# Reading a minibinder's interface with RimP

The target is RimP from Chitinophagaceae, a bacterial factor that helps the small ribosomal subunit mature. The site comprises a helix, bearing both hydrophobic and charged side chains, and a neighbouring strand.

Target sequence: MTIEEQLQRIEALTNGMLSNEPEYFLVSLRIKPTNNVKVYLDGDNGLSIEKCVYFNRKLYKLIDENGFFPPGEFSLEVSSPGVEEPLKMHRQYSKNIGRLVEVIFTDGTKKEGKLVQATDQDIIIEEMTGKGKKAVTQKVIIPFNNIKTTTVQIQF

Starting binder sequence: MPQEVLDTLYGGIQFMEDNPNIDLLEEGLKLSNKLMRLFKKHGVSEQDQDKVMDYFLSKLKELSQ

The 65-residue binder meets this site with its helices 2 and 3. Each trial makes one substitution in the template, the best design so far. Every structure and binding effect here comes from prediction rather than from the laboratory.

## 1. Gln49Glu

Let's talk about Gln49Glu, on helix 3, where the binder's glutamine hydrogen-bonds to target Arg57. Predicted binding is about the same, so the template stays. The glutamate forms salt bridges with target Arg57 and Lys61, but these may only repay the cost of stripping water from its charge.

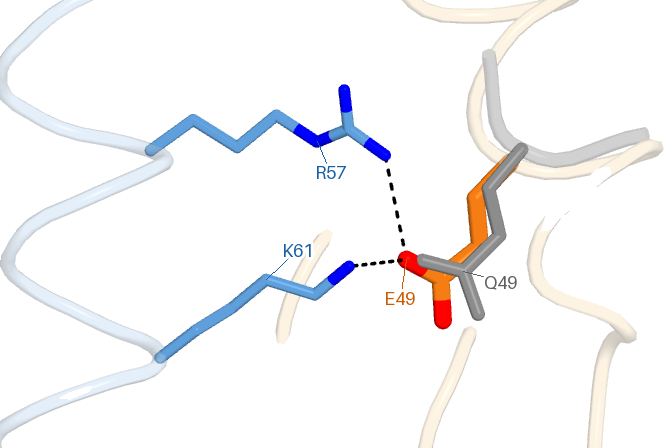
Gln49Glu beside target Arg57 and Lys61, with the old side chain gray, the new one orange and target residues blue. In every panel, a dashed line is a polar contact in that particular model; some don't hold up in repeat predictions, and the text doesn't count them.

## 2. Ser64Arg

The binder's Ser64, on helix 3, only grazes target Ile49 and Glu50. Put simply, Ser64Arg is predicted to loosen binding, and it is dropped. The arginine pairs with Glu50, but binder Leu25 and Leu29 lose contact with the target strand at Ser79 and Glu77. The peripheral salt bridge seems not to cover losses elsewhere.

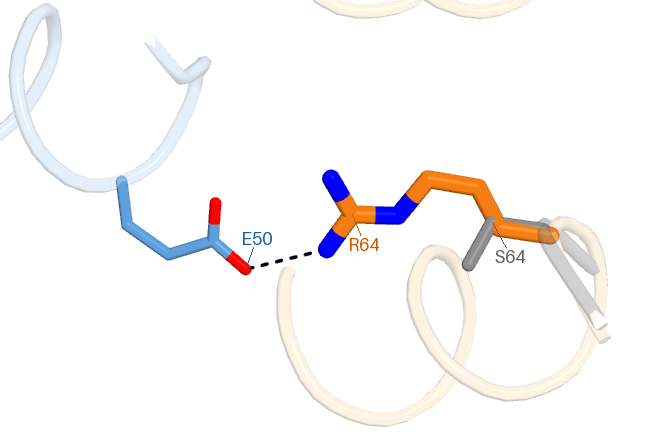
Ser64Arg near target Glu50, with the old binder laid onto the new pose.

## 3. Met53Phe

The binder's Met53, on helix 3, rests against target Arg57. Relative to the template, Met53Phe strengthens the predicted interaction, and it is carried forward. The partner is still Arg57. A flat, rigid ring probably offers arginine a better surface than flexible methionine does, perhaps with some cation–π attraction.

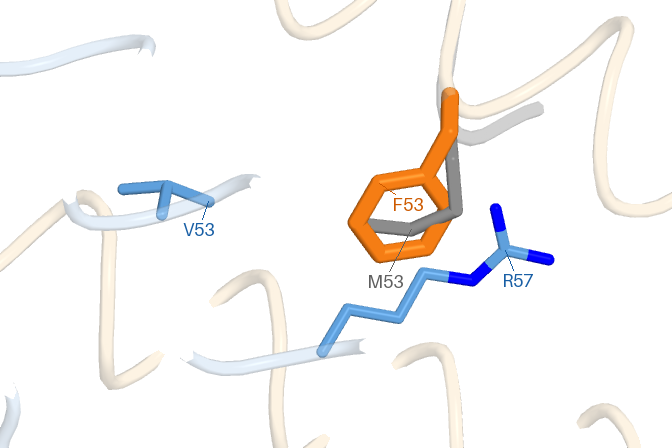
Met53Phe with target Val53 and Arg57.

## 4. Asn33Ser

On helix 2, the binder's Asn33 lightly touches target Asn56, Tyr60 and Leu76. Computationally, Asn33Ser binds far less favorably than the template and is discarded. Serine hydrogen-bonds to Asn56 and the Leu76 backbone, while binder Leu25, Leu29 and Gln49 lose contacts. The shorter side chain may reseat the helix, though the contacts hardly explain so large a penalty.

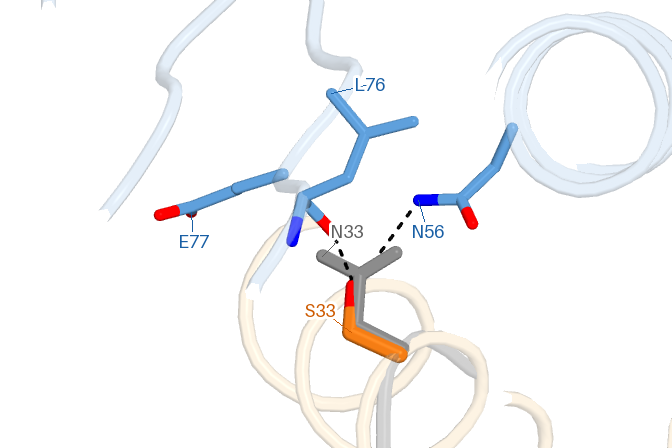
Asn33Ser near target Asn56, Leu76 and Glu77, with the old binder laid onto the new pose.

## 5. Leu25Met

The binder's Leu25, on helix 2, nestles against target Ile49, Cys52 and Ser79. For Leu25Met, the model reports greatly impaired binding, so leucine stays. Methionine keeps Ile49 and Cys52 but loses Ser79. Leucine's branched shape presumably suits this spot between helix and strand better than an unbranched chain.

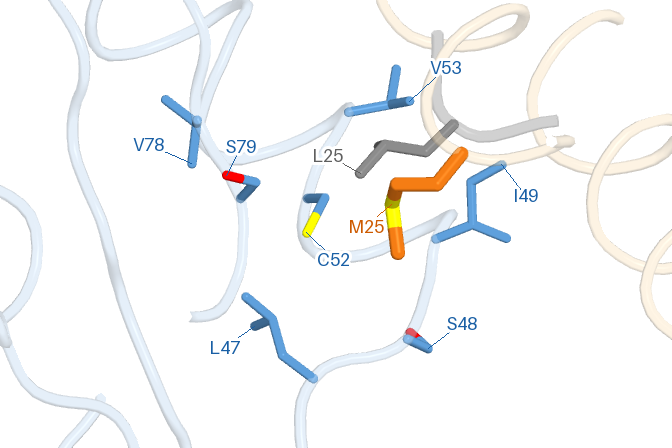
Leu25Met among target Ile49, Cys52, Ser79 and their neighbours.

## 6. Phe53Arg

The template's Phe53 lies against target Arg57. It would seem that Phe53Arg leaves predicted affinity far lower, and the ring is retained. The binder adopts a different pose, its arginine touching the target's C-terminal Phe156 and hydrogen-bonding to that backbone. Methionine and phenylalanine can both sit against Arg57, whereas another positive charge is probably repelled.

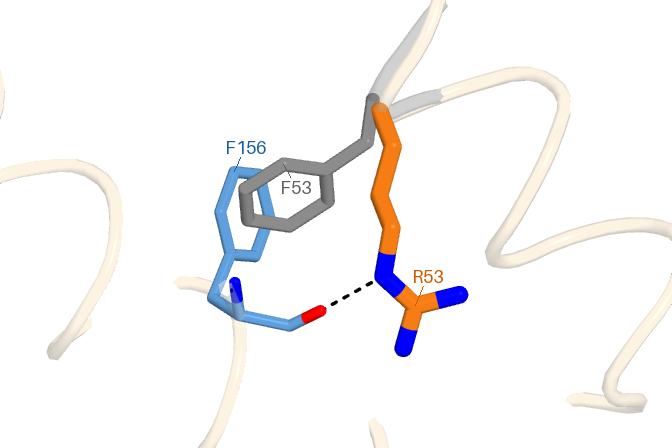
Phe53Arg with target Phe156, the old binder laid onto the new pose.

## 7. Gln49Trp

Now consider Gln49Trp, replacing a binder glutamine that in this template hydrogen-bonds to target Arg57 and Lys61. It is predicted to hurt binding badly and is not kept. Tryptophan merely brushes Arg57. Since glutamate was tolerated, this position likely needs an oxygen that can accept hydrogen bonds, which the bulky indole lacks.

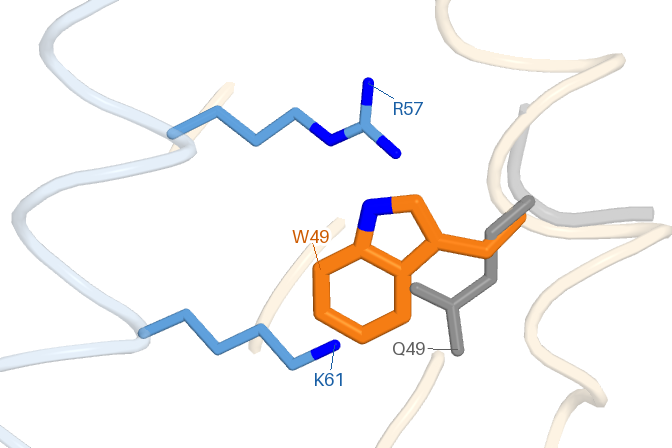
Gln49Trp beside target Arg57 and Lys61.

## 8. Leu57Asp

The binder's Leu57, on helix 3, covers target Glu50, Val53 and Tyr54. Put simply, Leu57Asp makes the modelled binder stick much less tightly, so the template stands. Aspartate trades that packing for a salt bridge to target Arg57, which loses its bonds to binder Gln49 and Asp50. The likely cost is a charge where hydrophobic cover used to be, and close to Glu50.

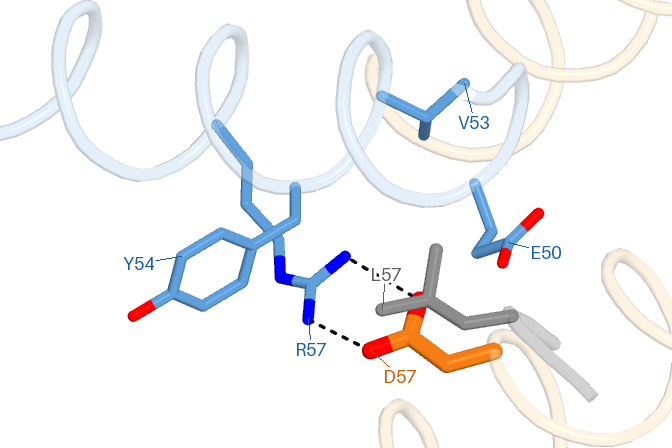
Leu57Asp with target Glu50, Val53, Tyr54 and Arg57.

## 9. Leu60Arg

A turn further along, the binder's Leu60 contacts target Glu50 and Val53. Relative to the template, Leu60Arg weakens the predicted interaction and is set aside. Arginine leans on target Ile49 instead, the pose shifts, and binder Leu24 and Leu25 lose packing. A long, charged side chain apparently fits poorly over Val53.

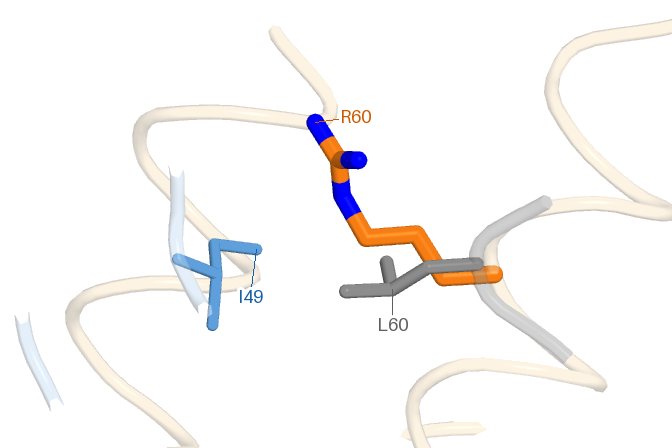
Leu60Arg near target Ile49, with the old binder laid onto the new pose.

## 10. Lys61Met

The binder's Lys61, on helix 3, lies along target Glu50. Computationally, Lys61Met binds comparably to the template, which stays unchanged. Methionine makes the same contact, suggesting that lysine contributes through its aliphatic stem more than its charge.

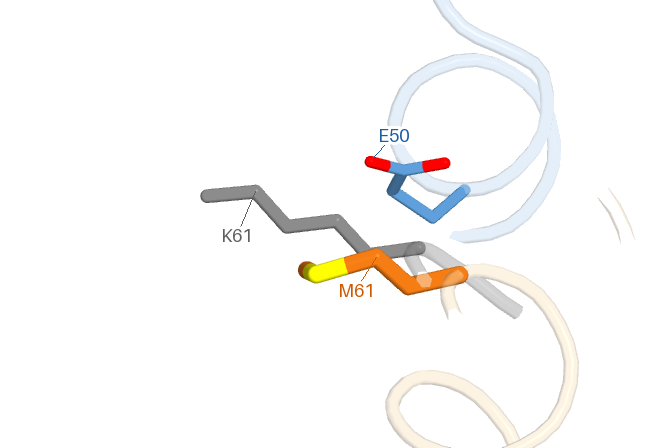
Lys61Met beside target Glu50.

## 11. Leu29His

The binder's Leu29, on helix 2, touches target Val53, Asn56 and Glu77. For Leu29His, the model reports improved binding, and this becomes the template. Histidine hydrogen-bonds to Asn56 and the Val78 backbone while packing against Glu77 and Val78. Binder Arg37 also picks up target Tyr60, Gly72 and the Phe74 backbone. The gain plausibly comes from satisfying polar groups along the strand, which leucine cannot do.

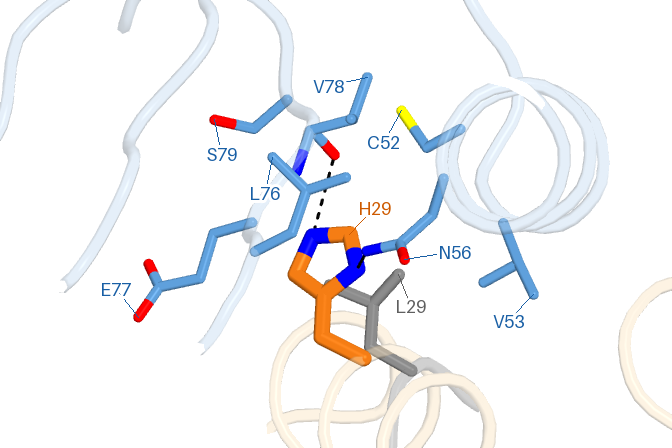
Leu29His among target Asn56, Glu77, Val78 and their neighbours.

## 12. Asp50Asn

On helix 3, the binder's Asp50 forms a salt bridge with target Arg57. It would seem that Asp50Asn leaves predicted affinity about where it was, so aspartate remains. Asparagine still hydrogen-bonds to Arg57. As at binder position 49, an acceptor appears sufficient, charged or not.

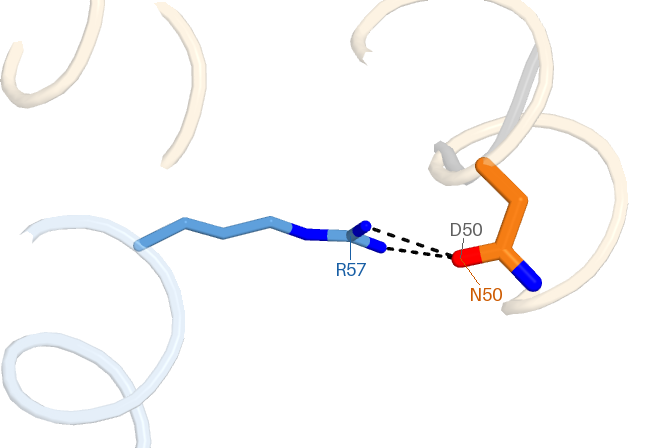
Asp50Asn beside target Arg57.

## 13. Leu60Met

Let's turn to Leu60Met, at a binder leucine that now rests on target Val53. It is predicted to hurt binding and is not adopted. Methionine contacts Glu50 instead, and binder Leu25 loses target Ile49. Both replacements here give up Val53, which suggests that leucine's compact shape matters as well as its hydrophobicity.

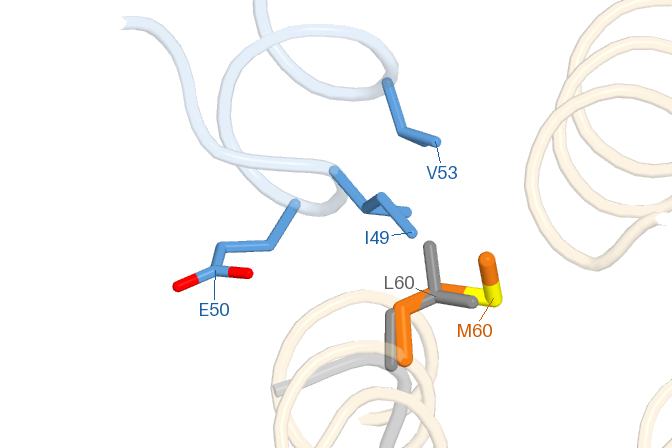
Leu60Met with target Ile49, Glu50 and Val53.

## 14. Met36Glu

The binder's Met36, on helix 2, lies across target Arg57, Tyr60 and Lys61. Put simply, Met36Glu is expected to make the binder stick less tightly, so methionine stays. Glutamate forms salt bridges with Arg57 and Lys61 and still touches Tyr60, while binder Gln49 switches from Arg57 to Lys61. Partly burying a carboxylate probably costs more than those pairings return.

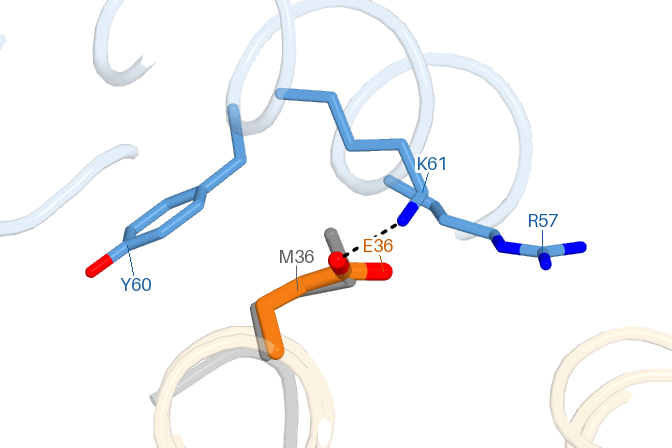
Met36Glu with target Arg57, Tyr60 and Lys61.

## 15. Ser32His

The binder's Ser32, on helix 2, makes only glancing contact with target Val53, Asn56 and Arg57. Relative to the template, Ser32His makes the predicted interaction far weaker and is discarded. Histidine presses against these residues and hydrogen-bonds to Asn56, but binder Asn33, Met36 and Arg37 lose their contacts with Asn56, Arg57 and Tyr60, respectively. The ring likely crowds a space suited to something small.

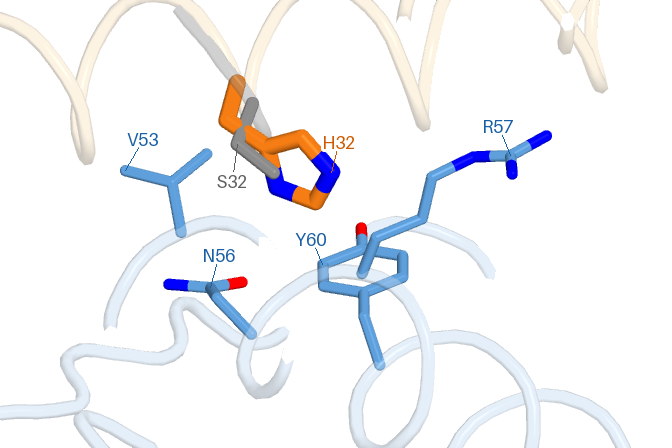
Ser32His with target Val53, Asn56, Arg57 and Tyr60.

## 16. His29Asn

The template's His29 hydrogen-bonds to target Asn56 and the Val78 backbone and packs against Glu77 and Val78. Computationally, His29Asn binds more favorably than the template and is kept. Asparagine preserves the hydrogen bonds and the Glu77 contact, and binder Ser32 settles against Asn56. The smaller amide seems to supply the polarity leucine lacked while leaving more room than histidine.

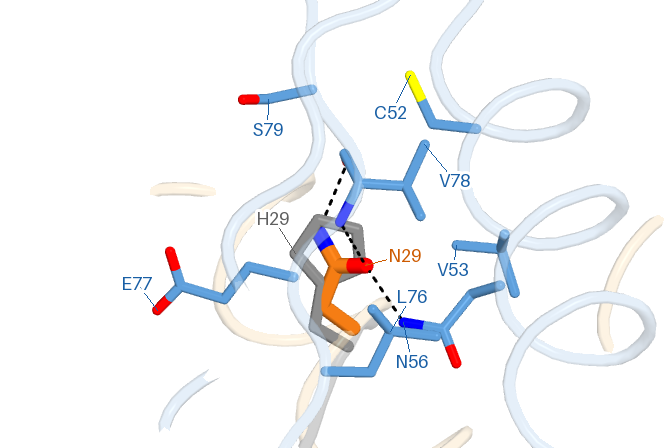
His29Asn among target Asn56, Glu77, Val78 and their neighbours.

## What RimP asks of a binder

The best design carries Met53Phe and Leu29Asn, the latter reached by way of histidine. It has a confidently modelled interface and is predicted to bind far better than the starting design.

Final binder sequence: MPQEVLDTLYGGIQFMEDNPNIDLLEEGNKLSNKLMRLFKKHGVSEQDQDKVFDYFLSKLKELSQ

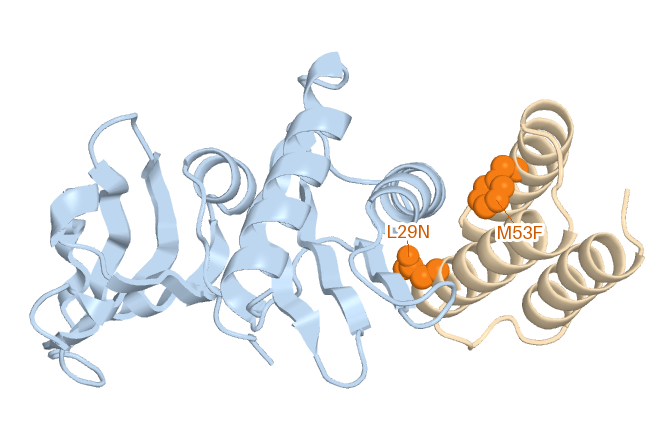
The final complex, with the target pale blue, the binder pale orange and side chains that differ from the start as orange spheres.

The predictions favor leucines at binder positions 25, 57 and 60, covering the target patch around Ile49, Cys52, Val53 and Tyr54. Toward target Asn56 and the strand backbone, they favor compact polar groups: asparagines at binder positions 29 and 33, with a small serine at 32.

Around target Arg57, they favor an aromatic ring at binder position 53, methionine at 36, and hydrogen-bond acceptors, neutral or acidic, at 49 and 50. Binder Lys40 and Glu46 add salt bridges, though neither was varied.

On these predictions, avoid charges in place of hydrophobic packing, methionine for Leu25 or Leu60, bulky rings at binder positions 32 and 49, and a positive charge facing Arg57. No added salt bridge improved predicted binding, so judge each new contact by what it displaces.